Minibinder variants against an HTH LytTR-type domain-containing protein from Eubacteriales

Target sequence: MELDLICSENLKIMLEEILTNRKIKINENADVCLIEKGFDLKSGKIGVYFDIETINILIGYLDSISGSKEEAKNIITGRCDEDELKVLNYNEIYYFEAMGNEVFCMTKDKKYKVKEKLYELEERLEAKGFIRVSKCFVVNIVKVDRIISWFNSKLILKLIDMDEEVYVTRKYLNNFKQYLGL

Starting minibinder, 65 residues: MERLIRRIKEQFSEYVEDPKMFRALMVVFGDFLQNPELSKRERRELRRLRRRVKREHRAAMRRRQ

The predicted pose of the binder on its target:
């Protein structure tokens, strides 16, 4: 797949890497052009306009047209037993919990041990709606039903279709509120 | 990957001092860290750079207030 790209020099290097990771070639003669707002589209081309503030939306579009399997890109492997591995989609995951040196992934009905450390998950999954809310928890915000104010500057997160609760502790409160625009 | 890291280091102030560029770069780092083809070394270097950019961005925003 090939696309034309028209943007400022500051964005060009980032977008080139994003396109390369999806095996999309830049070709100025391509019919479809990724174009930053404020630039002019050549006559006869289809323009996909973006700006720097919504680059995440552009990335989602590129994922949809690159022919990649979203489930394969949005997966993590968890261990239930010594000899059993489960491929989990991000949309099945409520939270990750660190317990000692191990990290567990919680789904609707089971916990799975994952190889990743909590800080790795926080970094990798931030763009996918996962946010660190305490020393031991990274929660999937899409799975949060209600947010309840708790004394001592803490919040209680009630999860969709799950009895367990997750707490946002004081140290992580500002980051959590900022993420949600509260 | 190596080219982007070098470019960020060369134009560090542009990414640190402009809130829009900073937010875009944070999204891009997240995207790159999802790539399973990254080597352990590349992943470590990318995390270190992301942490440095975050730290210097906060310092830059404090100076603007």
């Amino acid at each position: 797949m090939e696309l034309d790209l028209i943007c400022s020099e500051n964005l060009k290097i980032m977008l080139e890497e994003i396109l390369t990771n999806r095996k999309i070639k830049i070709n100025e003669n391509a019919d479809v052009c990724l174009i930053e707002k404020g630039f002019d589209l050549k006559s006869g081309k289809i323009g996909v306009y973006f700006d720097i503030e919504t680059i995440n939306i552009l990335i989602g579009y590129l994922d949809s047209i690159s022919g990649s399997k979203e489930e394969a890109k949005n997966i993590i492997t968890g261990r239930c037993d010594e000899d059993e591995l489960k491929v989990l989609n991000y949309n099945e995951i409520y939270y990750f919990e660190a317990m000692g040196n191990e990290v567990f992934c919680m789904t609707k009905d089971k916990k799975y041990k994952v190889k990743e450390k909590l800080y790795e998950l926080e970094e990798r999954l931030e763009a996918k709606g996962f946010i660190r809310v305490s020393k031991c928890f990274v929660v999937n915000i899409v799975k949060v039903d209600r947010i309840i104010s708790w004394f001592n500057s803490k919040l209680i997160l009630k999860l969709i279709d799950m009895d367990e609760e997750v707490y946002v502790t004081r140290k992580y409160l500002n980051n959590f509120k900022q993420y949600l625009g509260l | 990957m190596e080219r982007l890291i070098r470019r960020i280091k060369e134009q560090f102030s542009e990414y640190v001092e402009d809130p829009k560029m900073f937010r875009a770069l944070m999204v891009v780092f997240g995207d790159f860290l999802q790539n399973p083809e990254l080597s352990k070394r590349e992943r470590r270097e990318l995390r270190r750079l992301r942490r440095r950019v975050k730290r210097e961005h906060r310092a830059a925003m404090r100076r603007r207030q």

The site is mostly helical, with a hydrophobic patch bordered by charged side chains. Binder helix 1 lies along target Asn10, Ile13, Met14, Glu16 and Glu17. Helix 2 covers target Met14, Ile18, Ile52, Ile55 and Ile59 and forms salt bridges with target Arg22 and Glu53. Helix 3 reaches target Glu123 and Glu126.

All structures and outcomes here are computed predictions, untested by experiment. Each design carries one or more binder mutations and is ranked against the parent, the best design up to that point.

Gln11 to Tyr, in helix 1, is predicted to be tolerated, without gain. Neither side chain holds a steady contact with the target. Binder Arg7, Glu14 and Tyr15 pick up hydrogen bonds to target Asn10, but these bring no clear advantage, and the starting design remains the parent.

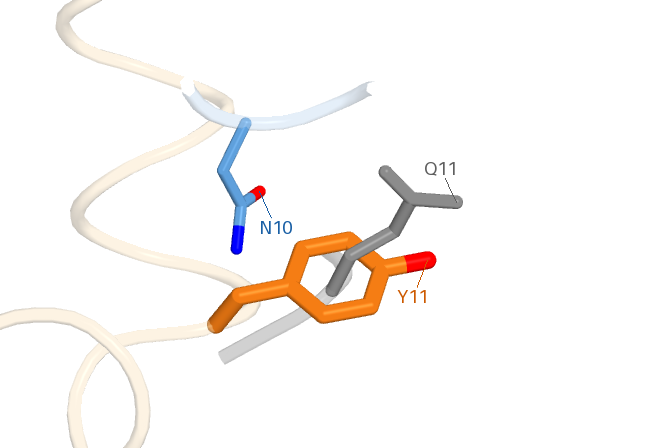
Binder Gln11 to Tyr near target Asn10, with the old side chain in gray, the new one in orange and the target in blue. Dashes in these pictures mark polar contacts in a single prediction; a bond that most other predictions lack is treated as absent in the text.

Arg3 to Pro is expected neither to help nor to hurt. Proline gives up the salt bridge to target Glu16 at the start of helix 1. Elsewhere, binder Arg7 gains one to target Glu9 and binder Met1 settles against target Glu17, which may offset the loss. The parent is unchanged.

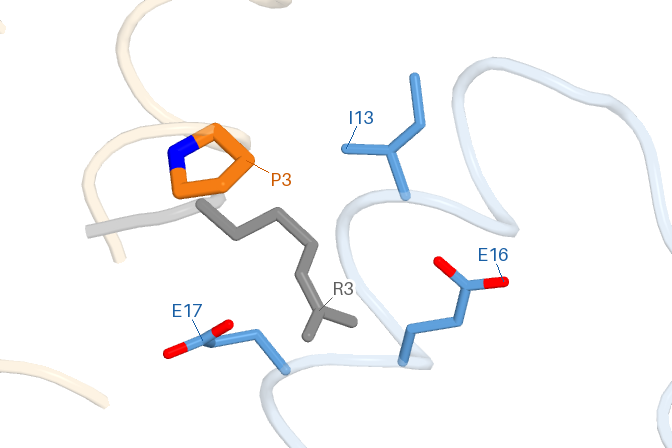
Binder Arg3 to Pro, with target Ile13, Glu16 and Glu17.

Leu4 to Trp, Phe32 to Tyr and Arg47 to Gly, one in each helix, are together computed to be neutral. Trp4 hydrogen-bonds to the backbone of target Ile13 and Tyr32 to target Glu17, but both now pack only against that glutamate. Gly47 loses the salt bridge to target Glu123. Gains and losses may cancel, and none of the mutations is kept.

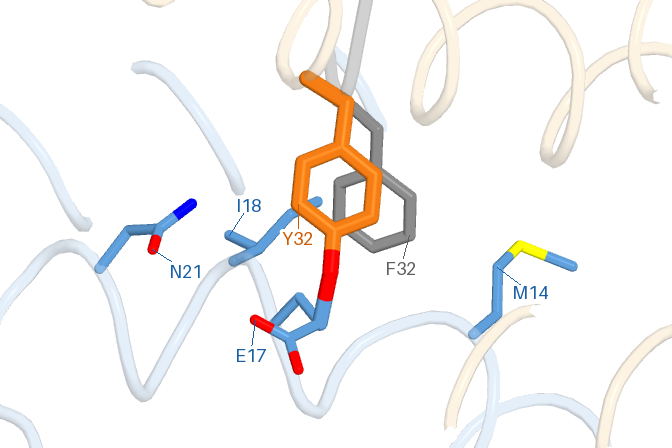
Binder Phe32 to Tyr among target Met14, Glu17, Ile18 and Asn21.

With Lys54 to Leu, in helix 3, the design is about as likely to bind as the parent, by the model. The lysine has no steady partner in this parent and the leucine only grazes target Asn175, so little seems to be at stake. Lys54 stays.

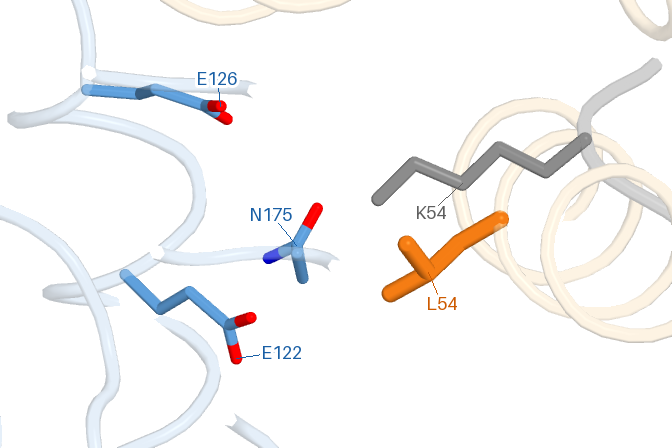
Binder Lys54 to Leu near target Glu122, Glu126 and Asn175.

Gln11 to Arg with Met21 to Leu is computed to be strongly favorable. Where the glutamine had no lasting contact, Arg11 lies against target Glu9 and Asn10 and hydrogen-bonds to the latter. Binder Arg7 also gains salt bridges to target Glu9 and Glu16. In helix 2, Leu21 keeps the methionine's contacts with target Asn10 and Ile52 but drops target Leu11. A long, positive side chain plausibly suits this acidic edge, although the pairing leaves each mutation's share unknown. This design becomes the parent.

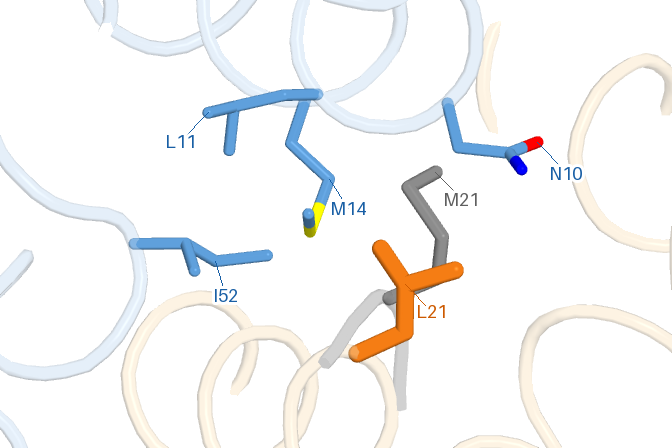
Binder Met21 to Leu, with target Asn10, Leu11, Met14 and Ile52.

Glu14 to Asp, in helix 1, is predicted to be tolerated but no better. Although shorter by a methylene, aspartate still touches and hydrogen-bonds to target Asn10, so the extra reach appears unnecessary. The parent keeps Glu14.

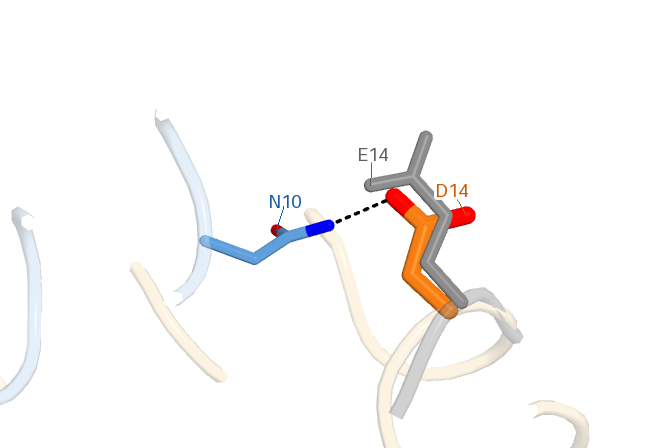
Binder Glu14 to Asp beside target Asn10.

Arg11 to Val, Ala24 to Ser and Phe32 to Val are together expected to hurt badly. Val11 only brushes target Asn10, and binder Arg7 loses its salt bridges to target Glu9 and Glu16. Val32 lacks the ring's packing against target Glu17 and Ile18. Ser24 meets target Met14 and hydrogen-bonds to the backbone of target Ile52. The short valines probably leave too much surface uncovered, though no mutation is isolated. The design is dropped.

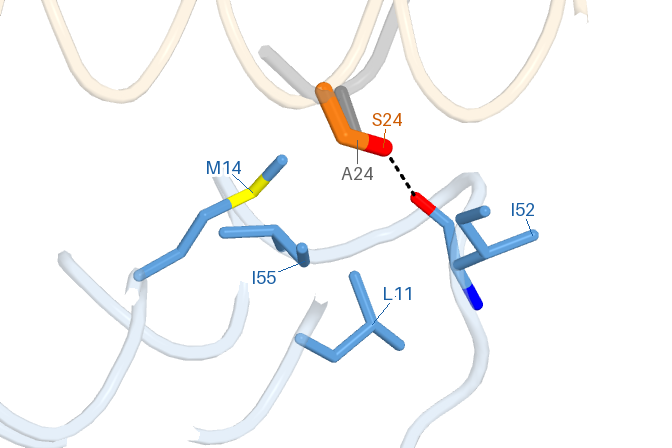
Binder Ala24 to Ser among target Leu11, Met14, Ile52 and Ile55.

Arg11 to His with Phe22 to Ser makes the design less likely to bind, by the model. His11 keeps no steady hold on target Glu9 or Asn10, and the binder's Arg7 salt bridges disappear again. Phe22, in helix 2, only skimmed target Gln178, and serine has no stable contact. The interface changes point toward position 11, but removing an aromatic ring could also affect the binder's own fold. Neither mutation is kept.

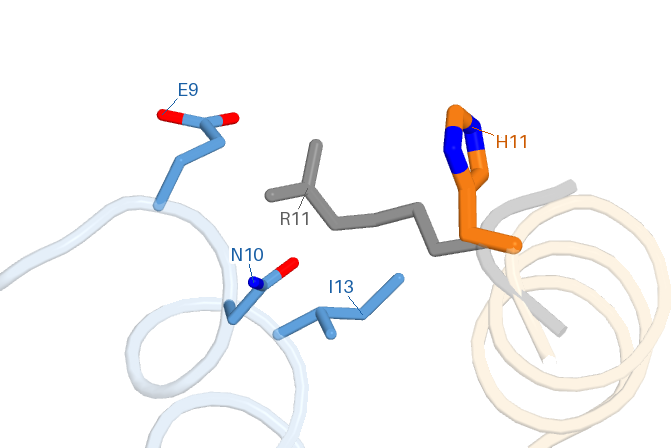
Binder Arg11 to His, with target Glu9, Asn10 and Ile13.

Arg11 to Leu, Glu14 to Gln and Tyr15 to Gln, all in helix 1, are predicted to be severely damaging as a set. Leu11 still rests on target Asn10, but its side chain cannot hydrogen-bond, and neither glutamine engages the target steadily. The tyrosine's packing against target Met14 goes, as do the salt bridges from binder Arg7. Dismantling the hydrogen bonds around target Asn10 is a likely cause. The parent stands.

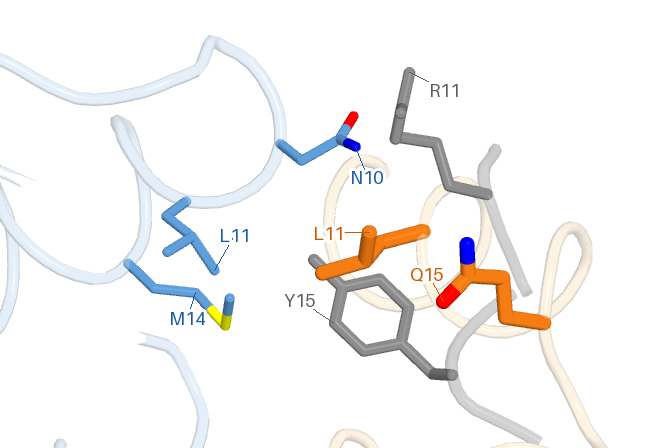
Binder Arg11 to Leu and Tyr15 to Gln near target Asn10, Leu11 and Met14, with the old binder laid onto the new pose.

Glu42 to Asp is computed to make no real difference. This helix 3 position has no steady target contact with either residue, and the charge is conserved. The mutation is not carried forward.

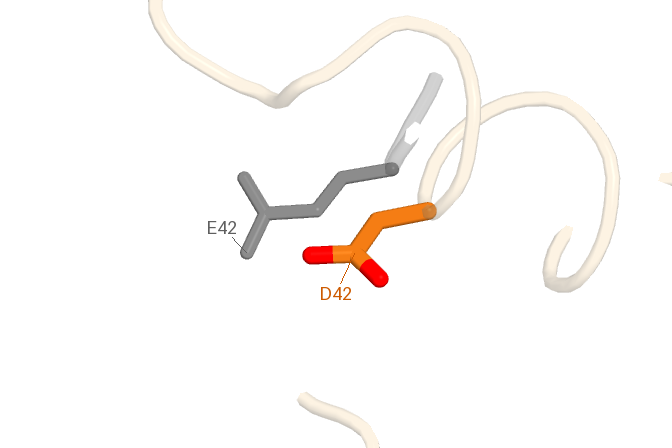
Binder Glu42 to Asp, with no target residue close enough to draw.

The combination of Asp31 to Glu, Leu33 to His and Arg47 to Leu is computed to be unfavorable. In helix 2, Glu31 keeps the salt bridge to target Arg22 and adds one to target Lys128, while His33 leans on target Arg124 in place of Glu123. Leu47 loses the packing and salt bridge to target Glu123. Letting go of that glutamate may be the cost, yet an earlier design tolerated Gly47, so losing Arg47 may not explain it alone. The parent is retained.

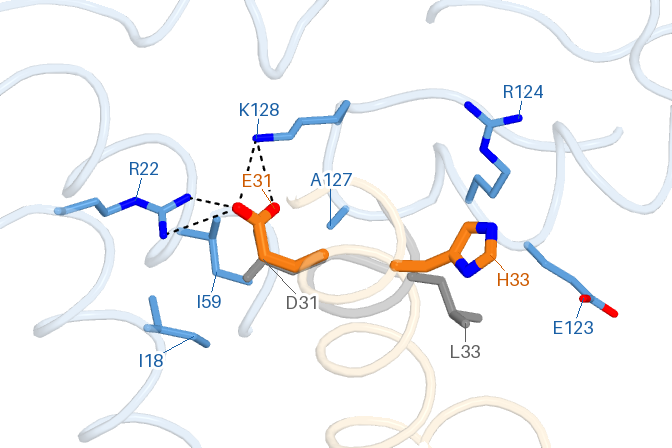
Binder Asp31 to Glu and Leu33 to His, with target residues including Arg22, Ile59, Glu123, Arg124 and Lys128.

With Leu4 to Tyr, Phe32 to Ser and Asn35 to Arg, the design is far less likely to bind, by the model. In the parent, Leu4 and Phe32 cover target Ile13, Glu17 and Ile18, while loop residue Asn35 hardly reaches target Asn21. The variant cannot be placed reliably on the target, so its contacts are unknown. Loss of hydrophobic packing at position 32 is one reasonable guess. The design is set aside.

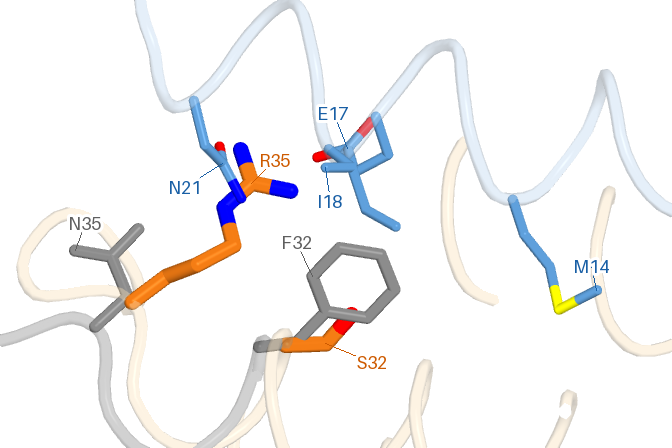
Binder Phe32 to Ser and Asn35 to Arg, laid onto the parent's pose beside target Met14, Glu17, Ile18 and Asn21.

Glu14 to Asn is expected to have little effect. Asparagine preserves both the packing and the hydrogen bond to target Asn10, suggesting that this contact does not need a negative charge. The parent stays as it is.

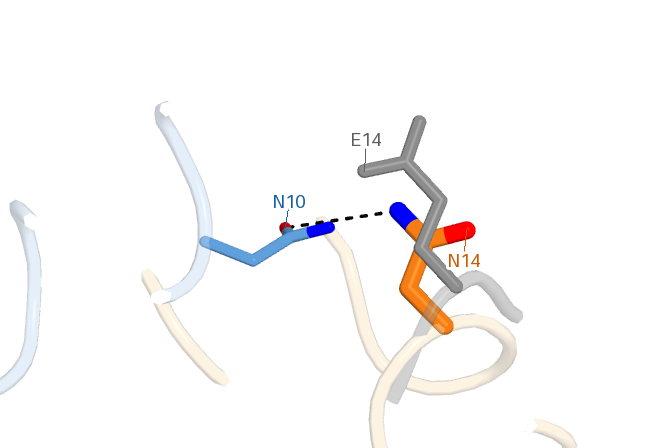
Binder Glu14 to Asn beside target Asn10.

Leu4 to Phe is predicted to be advantageous. In the parent, the leucine touches target Ile13 and Glu17, and the phenylalanine extends that contact to target Met14. Binder Ile8 also comes against target Ile13, and binder Tyr15 gains a hydrogen bond to target Asn10. The broader nonpolar ring seems to seat helix 1 more snugly. This lone mutation accounts for the gain, and the design becomes the parent.

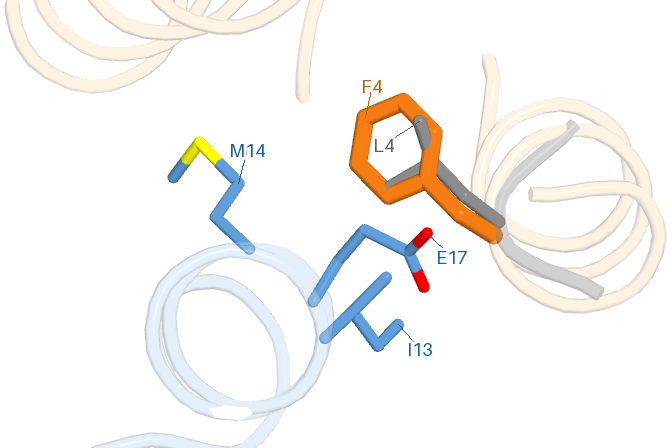
Binder Leu4 to Phe, with target Ile13, Met14 and Glu17.

Glu14 to Asn, now on the Phe4 parent, is again computed to be neutral. Asn14 holds target Asn10 as the glutamate does. Binder Arg23 gains a salt bridge to target Glu53, while binder Tyr15 loses its newly added hydrogen bond. The mutation is not kept.

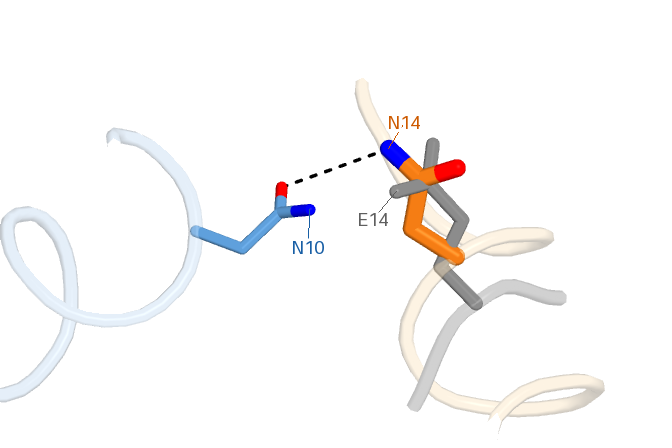
Binder Glu14 to Asn, shown with target Asn10.

Lys20 to Trp with Asp31 to Ala is expected to hurt a great deal. Trp20 still lies against target Ile52 and Glu53 but cannot form the lysine's salt bridge with that glutamate. Ala31 loses the salt bridge to target Arg22 and the contact with target Ile59. Helix 2 thus gives up charge pairing at both ends, which probably explains the result, though the two effects cannot be separated. The design is dropped.

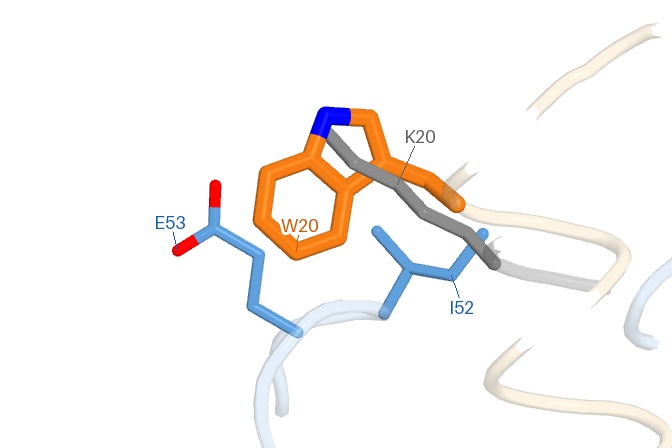
Binder Lys20 to Trp beside target Ile52 and Glu53.

Gln34 to Lys is predicted to be tolerated, with no benefit. At the end of helix 2, the glutamine makes only glancing contact with target Glu70, Arg124 and Lys128, and the lysine just brushes target Arg124. The position appears peripheral, and Gln34 stays.

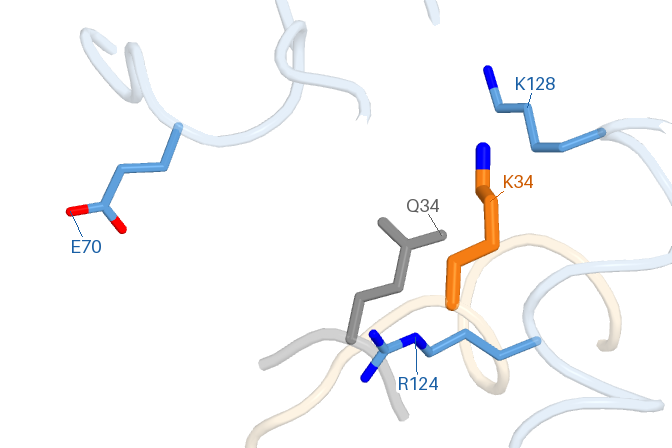
Binder Gln34 to Lys near target Glu70, Arg124 and Lys128.

Glu14 to Asp, Val27 to Ile and Glu42 to Asn together make the design more likely to bind, by the model. Asp14 keeps its hold on target Asn10, Ile27 sits against target Ile55 and Asn56 as the valine did, and Asn42 has no steady target contact. Binder Asp31 slips off target Ile59. These contacts do not explain the gain. Since Asp14 alone was neutral earlier, a fuller fit by isoleucine in helix 2 is plausible, but it is not tested separately. All three mutations are kept.

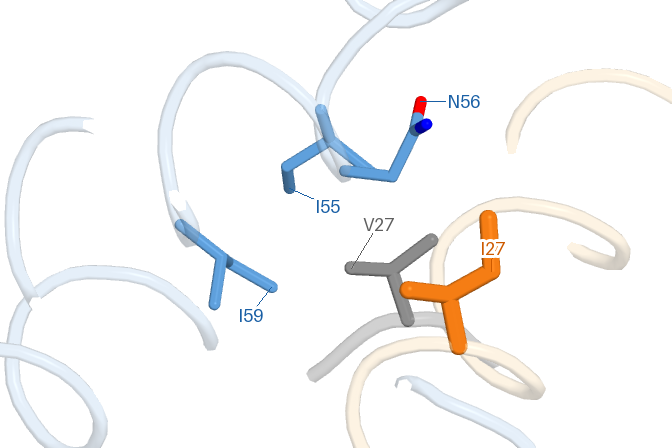
Binder Val27 to Ile, with target Ile55, Asn56 and Ile59.

The best design of the series therefore carries Leu4 to Phe, Gln11 to Arg, Glu14 to Asp, Met21 to Leu, Val27 to Ile and Glu42 to Asn. By the model, it is far more likely to bind than the start, and its interface is predicted with confidence.

Final sequence: MERFIRRIKERFSDYVEDPKLFRALMIVFGDFLQNPELSKRNRRELRRLRRRVKREHRAAMRRRQ

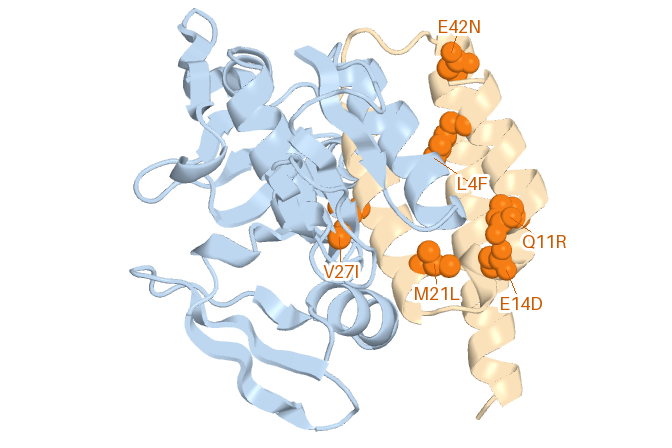
The whole final complex, with the target in pale blue, the binder in pale orange and the side chains that differ from the start as orange spheres.

Against this target, the predictions favor a nonpolar center on the binder. Phe4, the only mutation to give a gain on its own, spans target Ile13, Met14 and Glu17, and binder Phe32 covers target Glu17 and Ile18. Binder Leu21, Ala24, Leu25, Ile27 and Val28 line the surface formed by target Met14, Ile18, Ile52 and Ile55. Around target Glu9 and Asn10, the predictions favor hydrogen-bonding side chains: arginine at binder position 11, tyrosine at 15, and glutamate, aspartate or asparagine at 14.

At the rim, they favor complementary charge. Binder Arg7 pairs with target Glu9 and Glu16, binder Lys20 with target Glu53, and binder Asp31 with target Arg22. In helix 3, Arg47, Arg50 and Lys54 face target Glu123, Glu126 and Glu122, although positions 47 and 54 tolerate replacement in the starting design. The single mutations tried at binder positions 3, 34 and 42 make little difference.

The predictions disfavor designs that replace Arg11, strip the hydrogen bonds around target Asn10, put a small residue at binder position 32, give up both helix 2 salt bridges, or pull binder positions 33 and 47 off target Glu123 together. Each of these warnings comes from combined mutations, so it is firmer for the group than for any one residue.